# Editing an antibody Fv against a DUF6894 family protein

The target was a DUF6894 family protein from Microvirga massiliensis: MARFYFHLVGAHDVIPDKDGLEVGSLAETLAEVLKAIEELRRDNPSTSTEWRGWRLDVADQSGAVAFSINLDRFLQ

The starting Fv, with its heavy chain (HC) and light chain (LC) each numbered sequentially, was: VH: QVQLQQSGAEVKKPGESLKISCEASGYTFTSYWIGWVRQMPGKGLEWMGIIYPGDGDTRYSPPFQGQVTITADRSITTAYLEWSSLKASDTAMYYCARGDESGFLSFFGPWGQGTLVTVSS VL: DIQMTQSPDSLAVSLGERATINCESSQTLKNPYVNLYSLAWYQQKPGQPPKLLISWTSLRHSGVPDRFSGSGSGTSFTLTISSLQAEDVAVYYCQQAYSEPLTFGQGTRLEIK

Computed backbone of the complex, before any changes:
């Protein structure tokens, strides 16, 4: 278990995750996050314009970003 | 707990039809892609194709396009792999596996136990 | 199609020693939306279905021992077992999920020396 932080980062704004989540498996958490984003895209096609220029940064407790997800165009 | 339970081993002759099954449980069947993977005796893994049971979107690897049919029945949470006319070269182990994320470009987490298909004259 | 080439085809490693398996893709696997490489590693023990060990080049799945690690970038990827155990005897496959058709490497058989 390790704590990870899920920050929303825009061109001029950052919405930090100050609390984080305890994660047992980053691989499985990433899969769930990508699945949730795809479902949001499928259910709400107009939301892609609201996400333009934004990303989700997944950071460890030191602040190092393990990976990022572009939110303006979900995986497809 | 996610489970993929495949139908039992089959012994068939060339020219016969066959439909093998993969019954899914422990998750929302319509929300994840299910793929089929062939493993010929002593050989590696070959991706055959994948289906999204929620809408029936189906993709095939080129060697298998037109050679097999992948379907799903949402009412019994089951995916199928079907041949209209088996060949001896279809002798292999066949696995179903669930995709782990949003698209057909998937990694495969849970796998079925495999269905051995033997086709001989 | 993206071709995935593993090396070696087989190897024998003494218990407790390091095993290294390589996988090379015919083109880059960098996913622009996640900024990670679309490469997974699977373990297949005799008589069993494959088991997903590592996704996105380096992310271990639940229940996978820490001795398994993945690395790589571009077209070159490595699975490392830092201290070989008897239960690690298996065939290991890499798999790309960058483009259709999805493709696996030919497999690397790992044995105890």
């Amino acid at each position: 278990m390790a704590r990870f932080y899920f920050h929303l980062v825009g061109a001029h704004d950052v919405i930090p995750d100050k609390d984080g989540l305890e994660v047992g498996s980053l691989a499985e958490t990433l899969a769930e996050v990508l699945k949730a984003i795809e479902e949001l895209r499928r259910d709400n096609p107009s939301t892609s314009t609201e996400w333009r220029g934004w990303r989700l940064d997944v950071a460890d407790q030191s602040g190092a970003v393990a990976f990022s997800i572009n939110l303006d165009r979900f995986l497809q | 707990q996610v489970q993929l339970q495949q139908s039992g081993a089959e012994v068939k002759k060339p020219g016969e039809s066959l439909k093998i099954s993969c019954e899914a449980s422990g998750y929302t069947f319509t929300s994840y892609w299910i793929g089929w993977v062939r493993q010929m005796p002593g050989k590696g893994l070959e991706w055959m194709g994948i289906i999204y049971p929620g809408d029936g979107d189906t993709r095939y690897s080129p060697p298998f396009q037109g050679q097999v049919t992948i379907t799903a029945d949402r009412s019994i949470t089951t995916a199928y792999l079907e041949w209209s006319s088996l060949k001896a070269s279809d002798t292999a182990m066949y696995y179903c596996a669930r995709g782990d994320e949003s698209g057909f470009l998937s990694f495969f987490g849970p796998w079925g136990q495999g269905t051995l298909v033997t086709v001989s004259s | 199609d993206i071709q995935m080439t593993q090396s070696p085809d087989s190897l024998a490693v003494s218990l407790g020693e390091r095993a290294t398996i390589n996988c090379e893709s015919s083109q880059t696997l960098k996913n622009p939306y996640v900024n990670l490489y679309s490469l997974a590693w699977y373990q297949q023990k005799p008589g069993q279905p494959p088991k997903l060990l590592i996704s996105w080049t380096s992310l271990r799945h639940s229940g996978v021992p820490d001795r398994f690690s993945g690395s790589g970038s571009g077209t070159s990827f490595t699975l490392t077992i830092s201290s070989l155990q008897a239960e690690d005897v298996a065939v290991y496959y890499c798999q790309q999920a960058y483009s259709e058709p999805l493709t696996f490497g030919q497999g690397t058989r790992l044995e105890i020396k």

Every structure here was predicted, and every binding outcome was computed from those structures rather than measured.

1. HC S31T + HC Y32R + LC S62W was predicted to be strongly deleterious, and the starting design remained the running best. In CDR-H1, HC Ser31 had grazed target Lys35 and Glu39, while HC Tyr32 lay against that lysine. In CDR-L2, LC Ser62 had hydrogen-bonded to target Glu28. The variant could not be placed reliably, but arginine beside a lysine and an indole replacing a small hydrogen-bond donor were both plausible liabilities.

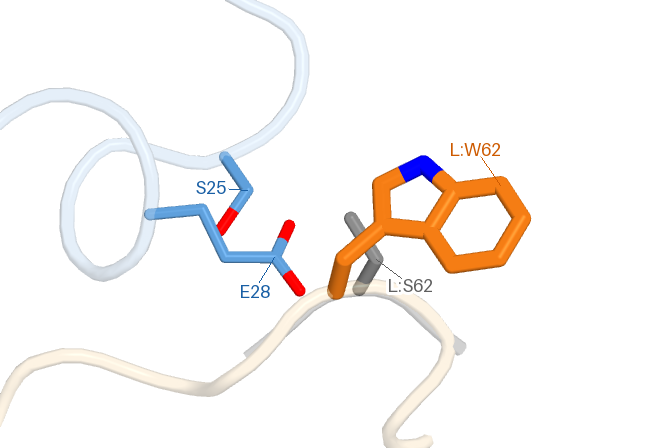
LC S62W overlaid on the earlier pose, with the old side chain in gray, the new one in orange, and target Ser25 and Glu28 in blue. Only one of the repeated predictions is pictured each time, with dashes for its possible hydrogen bonds; the text follows the consensus of the predictions, so the two can differ.

2. With HC E101Y + HC G103N + LC Y98R, predicted affinity rose, and this design became the running best. HC Glu101 in CDR-H3 had rested on target Ala31 and Leu34. The tyrosine kept both contacts and added target Lys35, suggesting that a ring suited this partly nonpolar surface better than a carboxylate. Neither HC 103 nor LC 98 in CDR-L3 had a stable target contact before or after, although they may have contributed indirectly.

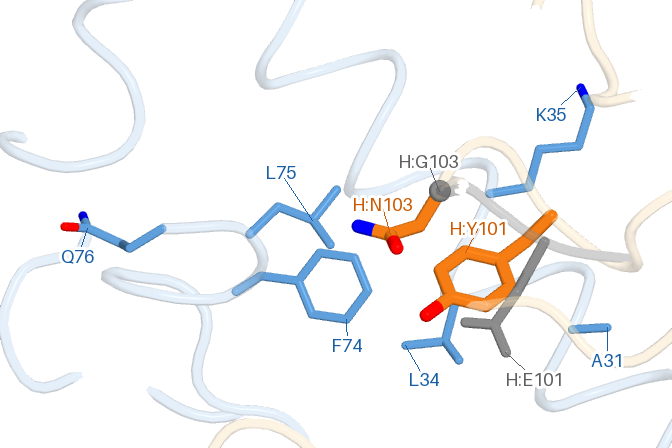
HC E101Y and HC G103N with target Ala31, Leu34, Lys35, Phe74, Leu75 and Gln76.

3. HC G109S + LC K30E made the modelled interaction stronger, and both edits were carried forward. Neither position, in CDR-H3 and CDR-L1 respectively, touched the target consistently with either side chain. LC Val34 lost a contact with target Ile69 that it had gained in design 2. The contacts did not explain the improvement.

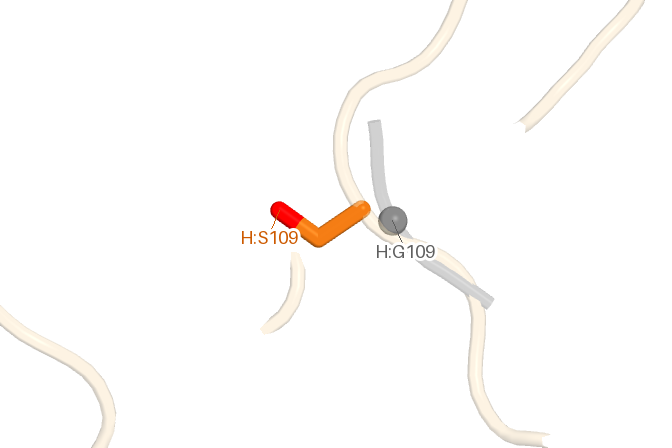
HC G109S, with no target residue near enough to be drawn.

4. Computed binding went up with HC F104P + LC P32D + LC Y37D, which became the running best. In CDR-L1, LC Pro32 had made a backbone hydrogen bond to target Arg73, whereas the aspartate only brushed that residue. HC 104 and LC 37 had no persistent contacts in either form. LC Leu59 gained packing against target Leu30, HC Tyr32 loosened from target Lys35, and HC Tyr101 left target Ala31 and Leu34. A more acidic CDR-L1 may have complemented target Arg73, or proline may have stiffened CDR-H3, but the effects could not be separated.

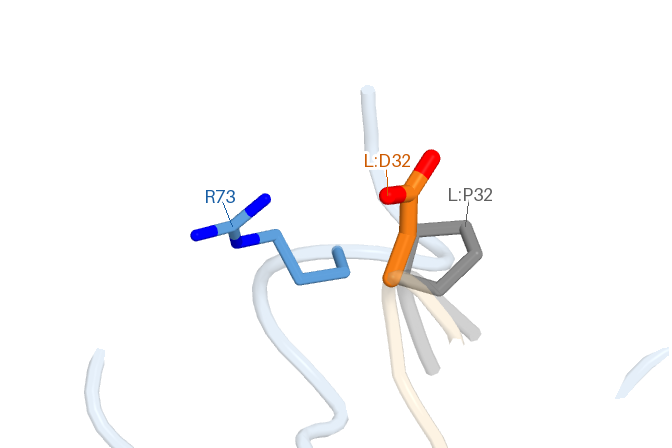
LC P32D with target Arg73.

5. LC Y33R + LC W56E + LC S62T sent predicted affinity sharply down, leaving design 4 as the running best. LC Tyr33 in CDR-L1 had nestled against target Leu34, Arg73 and Phe74, with a main-chain hydrogen bond to Asn70. In CDR-L2, LC Trp56 had covered target Leu30, and LC Ser62 had hydrogen-bonded to target Ser25 and Glu28. No dependable pose emerged, perhaps because two aromatics facing hydrophobic residues had become charged.

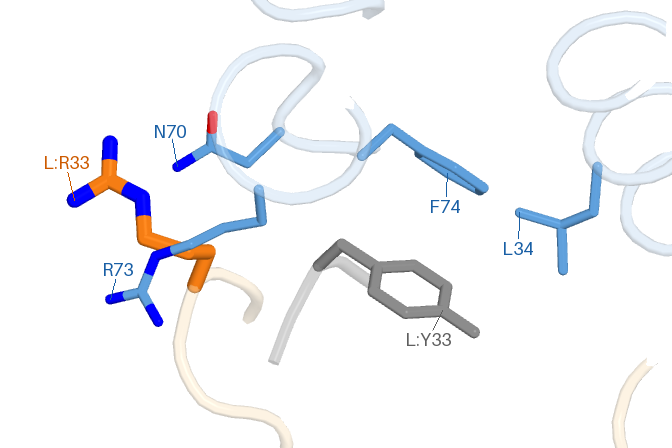
LC Y33R overlaid on the earlier pose, with target Leu34, Asn70, Arg73 and Phe74.

6. The modelled interaction got much weaker with HC Y101R + LC W56T + LC S62R, and the edits were dropped. HC Tyr101 had lain across target Lys35, Glu38 and Glu39 and hydrogen-bonded to Arg42. The new complex was too uncertain to read. Threonine probably could not cover target Leu30 as LC Trp56 had, and arginine may have been too long for the site of LC Ser62 beside target Ser25 and Glu28.

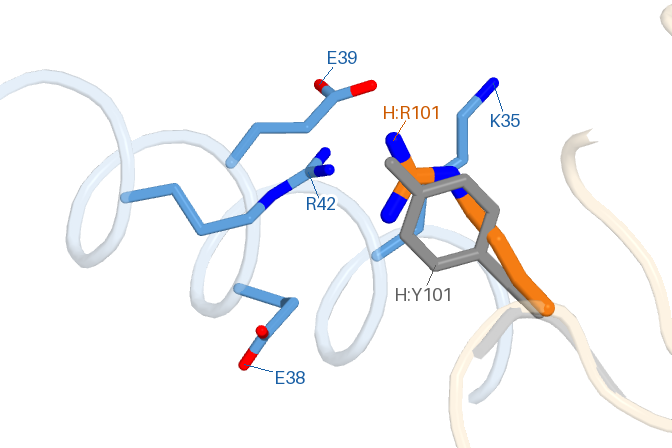
HC Y101R superposed on the earlier pose, with target Lys35, Glu38, Glu39 and Arg42.

7. LC D32I + LC S62Y was predicted to be highly deleterious and was not kept. LC Asp32 had only skimmed target Arg73, while LC Ser62 had tied CDR-L2 to target Ser25 and Glu28. A bulky ring in that polar site seemed the likelier problem, but there was no reliable pose, and losing the negative charge could also have mattered.

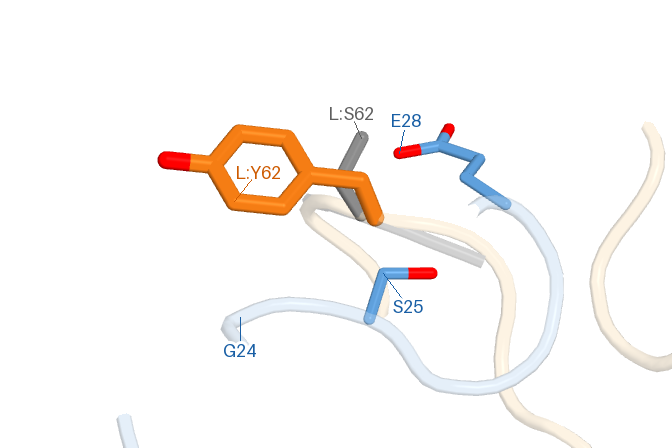
LC S62Y overlaid on the earlier pose, with target Gly24, Ser25 and Glu28.

8. For HC Y32F + LC L59I, computed binding fell far below the running best. LC Leu59 in CDR-L2 had spanned target Leu26, Ala27, Leu30 and Phe67, but isoleucine reached only the first two. Its neighbours LC Arg60 and LC His61 lost their contacts with target Ser25 and Ala27, respectively, suggesting that β-branching fitted this loop poorly. HC Phe32 also gave up the tyrosine's faint contact with target Lys35.

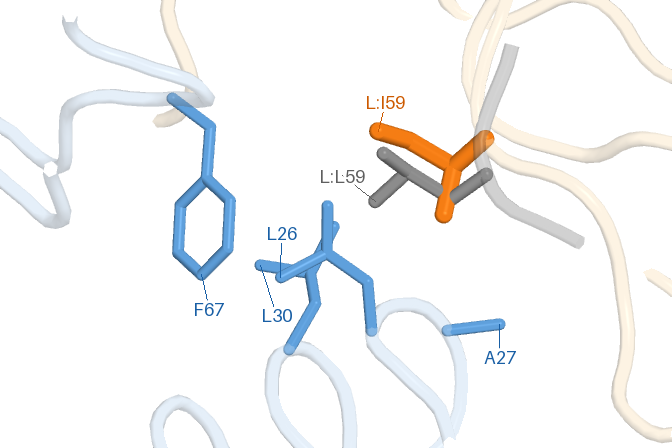
LC L59I with target Leu26, Ala27, Leu30 and Phe67.

9. Predicted affinity fell steeply with HC Y32E + LC L59W, so design 4 stood. The tryptophan retained all four of the leucine's partners, yet LC Arg60 and LC His61 again let go of target Ser25 and Ala27, as though the larger ring had displaced the loop. HC Glu32 came close to the target's own Glu32, replacing a light touch on target Lys35 with a probable repulsion.

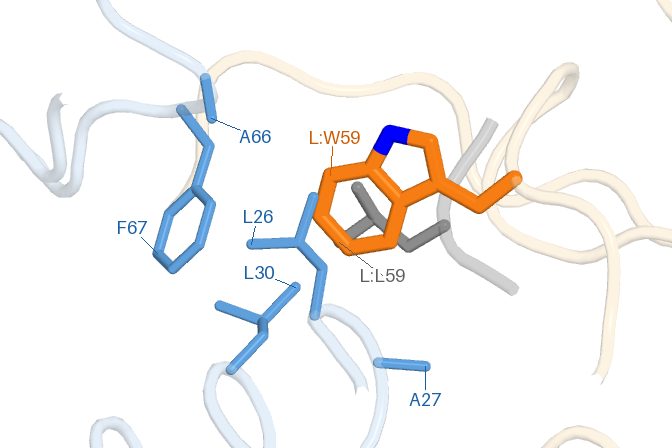
LC L59W with target Leu26, Ala27, Leu30, Ala66 and Phe67.

10. HC Y101S + LC N35V + LC L59D greatly weakened the modelled interaction and was discarded. LC Asn35 in CDR-L1 had sat against target Phe67 and Ser68, hydrogen-bonding to the Ser68 backbone through both its main chain and its side chain. Valine lacks that amide, serine could hardly span the helix as HC Tyr101 had, and aspartate would put a charge in the hydrophobic site of LC Leu59. Without a trustworthy pose, all three remained candidate causes.

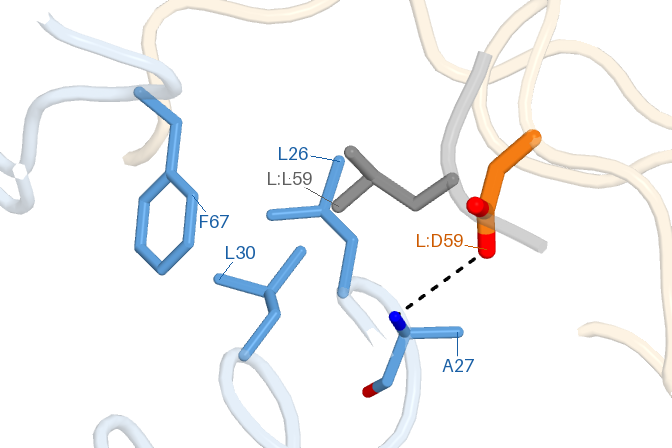
LC L59D with target Leu26, Ala27, Leu30 and Phe67.

11. With LC D32Y + LC N35R + LC R60V, computed binding went down sharply, and the running best was unchanged. The old residues had supplied, in order, a marginal contact with target Arg73, hydrogen bonds to target Ser68 and a backbone hydrogen bond to target Ser25. The variant's placement was uncertain, but arginine seemed unlikely to reproduce the short reach of LC Asn35 to the target strand.

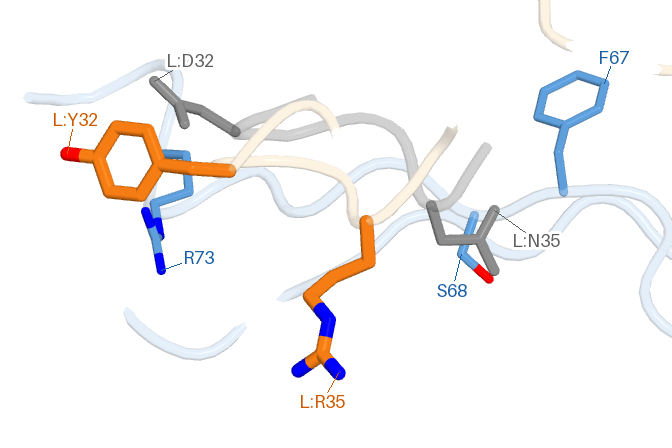
LC N35R and LC D32Y superposed on the earlier pose, with target Phe67, Ser68 and Arg73.

12. HC Y32D + HC Y101R + LC L36I was predicted to be deleterious and was set aside. Two salt bridges formed, from HC Asp32 to target Lys35 and from HC Arg101 to target Glu38, and LC Ile36 in CDR-L1 kept the leucine's contact with target Phe67. However, the hydrogen bond from HC Tyr101 to target Arg42 was gone, HC Arg98 came near the like charge of target Lys35, and both LC Val34 and LC Leu59 left target Leu30. These costs may have outweighed the new ion pairs.

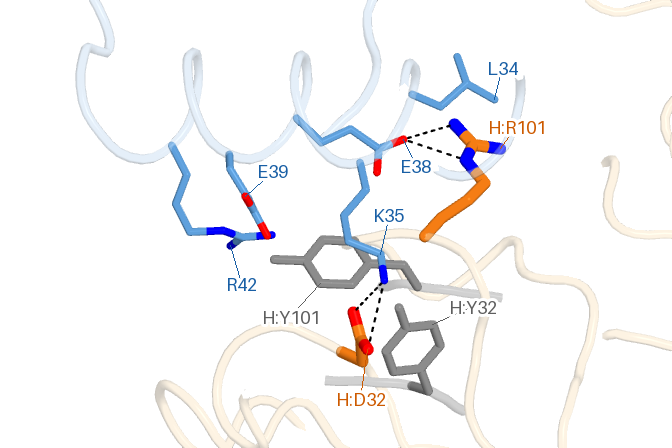
HC Y101R and HC Y32D with target Leu34, Lys35, Glu38, Glu39 and Arg42.

13. LC D32E + LC L36F lowered predicted affinity, and neither edit was retained. LC Glu32 made a backbone hydrogen bond to target Asn70, where the aspartate had merely grazed target Arg73. LC Phe36 kept target Phe67 and added Ala66. Elsewhere, CDR-H3 reached target Leu75 and Gln76, and LC Tyr33 hydrogen-bonded to target Arg41. These added contacts left the decline unexplained.

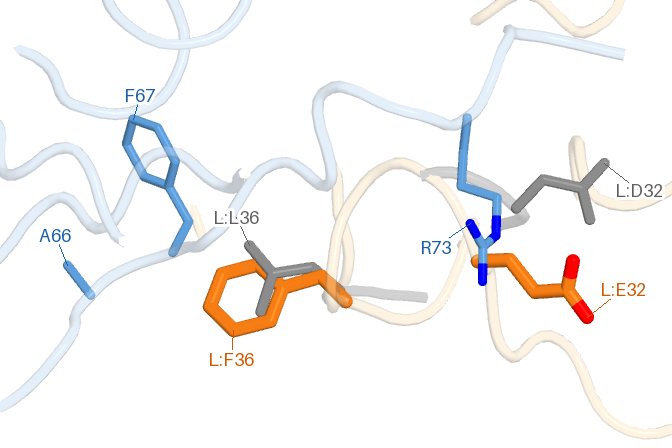
LC L36F and LC D32E with target Ala66, Phe67 and Arg73.

14. After LC D32E + LC Y33S + LC V34L, the modelled interaction was far weaker than in the running best. Next to the lightly engaged LC Asp32, LC Tyr33 had contacted target Leu34, Arg73 and Phe74, and LC Val34 had fitted against target Leu30 and Leu34. No convincing pose was obtained. Removing the ring while enlarging its neighbour could have spoiled this hydrophobic fit.

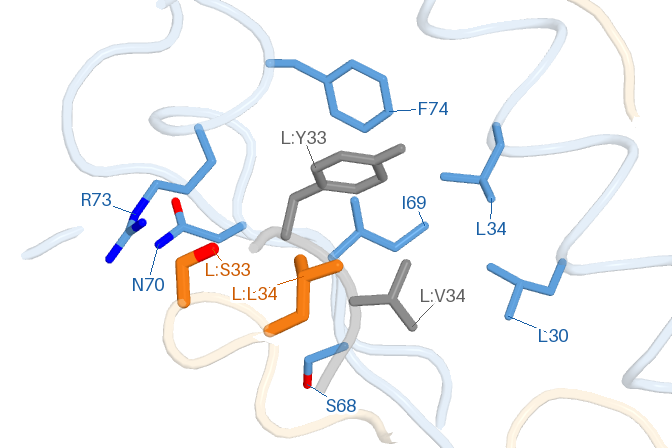
LC V34L and LC Y33S overlaid on the earlier pose, with target residues including Leu30, Leu34, Asn70, Arg73 and Phe74.

15. HC Y32E + LC S55R was predicted to be severely deleterious and was not carried forward. HC Tyr32 had been only just in contact with target Lys35, as had the framework residue LC Ser55 with target Ala27. The new geometry was unresolved. Arginine may have crowded the adjoining CDR-L2 contacts, and glutamate may have met the like charge seen in design 9.

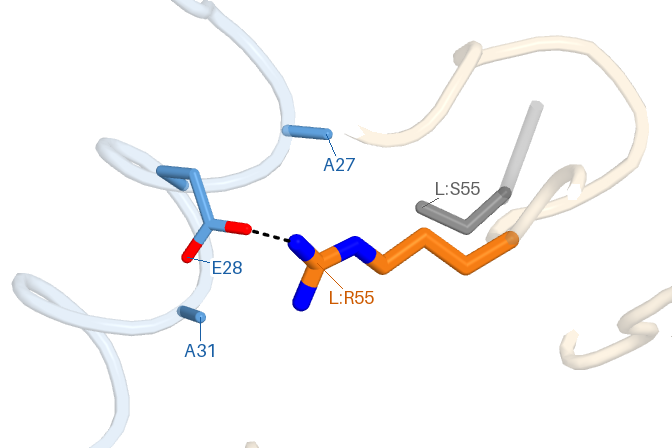
LC S55R with target Ala27, Glu28 and Ala31.

16. Computed binding dropped a long way with LC Y33G + LC L59I + LC R60W. Glycine preserved the main-chain hydrogen bond to target Asn70 but none of the tyrosine's packing. LC Ile59 again missed target Leu30 and Phe67, and LC Trp60 only brushed target Ala27, without the arginine's backbone bond to target Ser25. LC Ser62 also lost its bonds to target Glu28, so both light-chain loops appeared to have loosened.

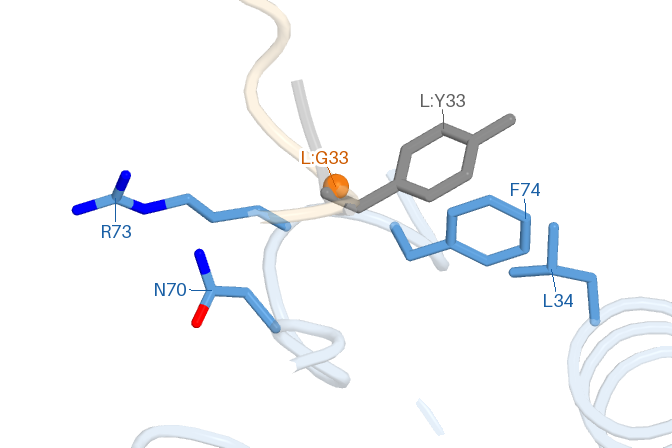
LC Y33G with target Leu34, Asn70, Arg73 and Phe74.

Design 4 was the best overall, with predicted affinity far above that of the start. It carried HC E101Y + HC G103N + HC F104P + HC G109S + LC K30E + LC P32D + LC Y37D + LC Y98R, and its interface was modelled with confidence.

Its sequence was: VH: QVQLQQSGAEVKKPGESLKISCEASGYTFTSYWIGWVRQMPGKGLEWMGIIYPGDGDTRYSPPFQGQVTITADRSITTAYLEWSSLKASDTAMYYCARGDYSNPLSFFSPWGQGTLVTVSS VL: DIQMTQSPDSLAVSLGERATINCESSQTLENDYVNLDSLAWYQQKPGQPPKLLISWTSLRHSGVPDRFSGSGSGTSFTLTISSLQAEDVAVYYCQQARSEPLTFGQGTRLEIK

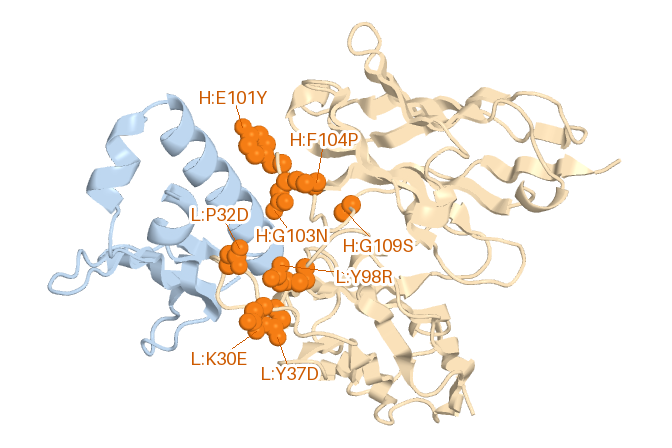
The whole final complex, with the target in pale blue, the binder in pale orange and the side chains that differ from the start as orange spheres.

Against this target, the predictions favored an interface carried mainly by the light chain. Its hydrophobic part used an aromatic at LC 33 against target Leu34, Arg73 and Phe74, a compact valine at LC 34 against target Leu30 and Leu34, leucine at LC 36 against target Phe67, and tryptophan at LC 56 over target Leu30. Leucine at LC 59 bridged target Leu26, Ala27, Leu30 and Phe67. Small polar residues secured the edges, LC Asn35 at target Ser68 and LC Ser62 at target Ser25 and Glu28, supported by the LC Arg60 backbone and LC His61. On the heavy chain, the favored design laid a tyrosine at HC 101 along the target helix from Lys35 to Arg42.

The predictions disfavored designs that charged or shrank the interface aromatics, replaced LC Asn35 or LC Leu59, enlarged LC Ser55 or LC Ser62, or put a charge at HC 32. Because every edit came with others, these preferences are inferences from combinations. Designs that preserved the packing around target Leu30 and the CDR-L2 hydrogen bonds fared best, and extra contacts or salt bridges did not guarantee higher predicted affinity.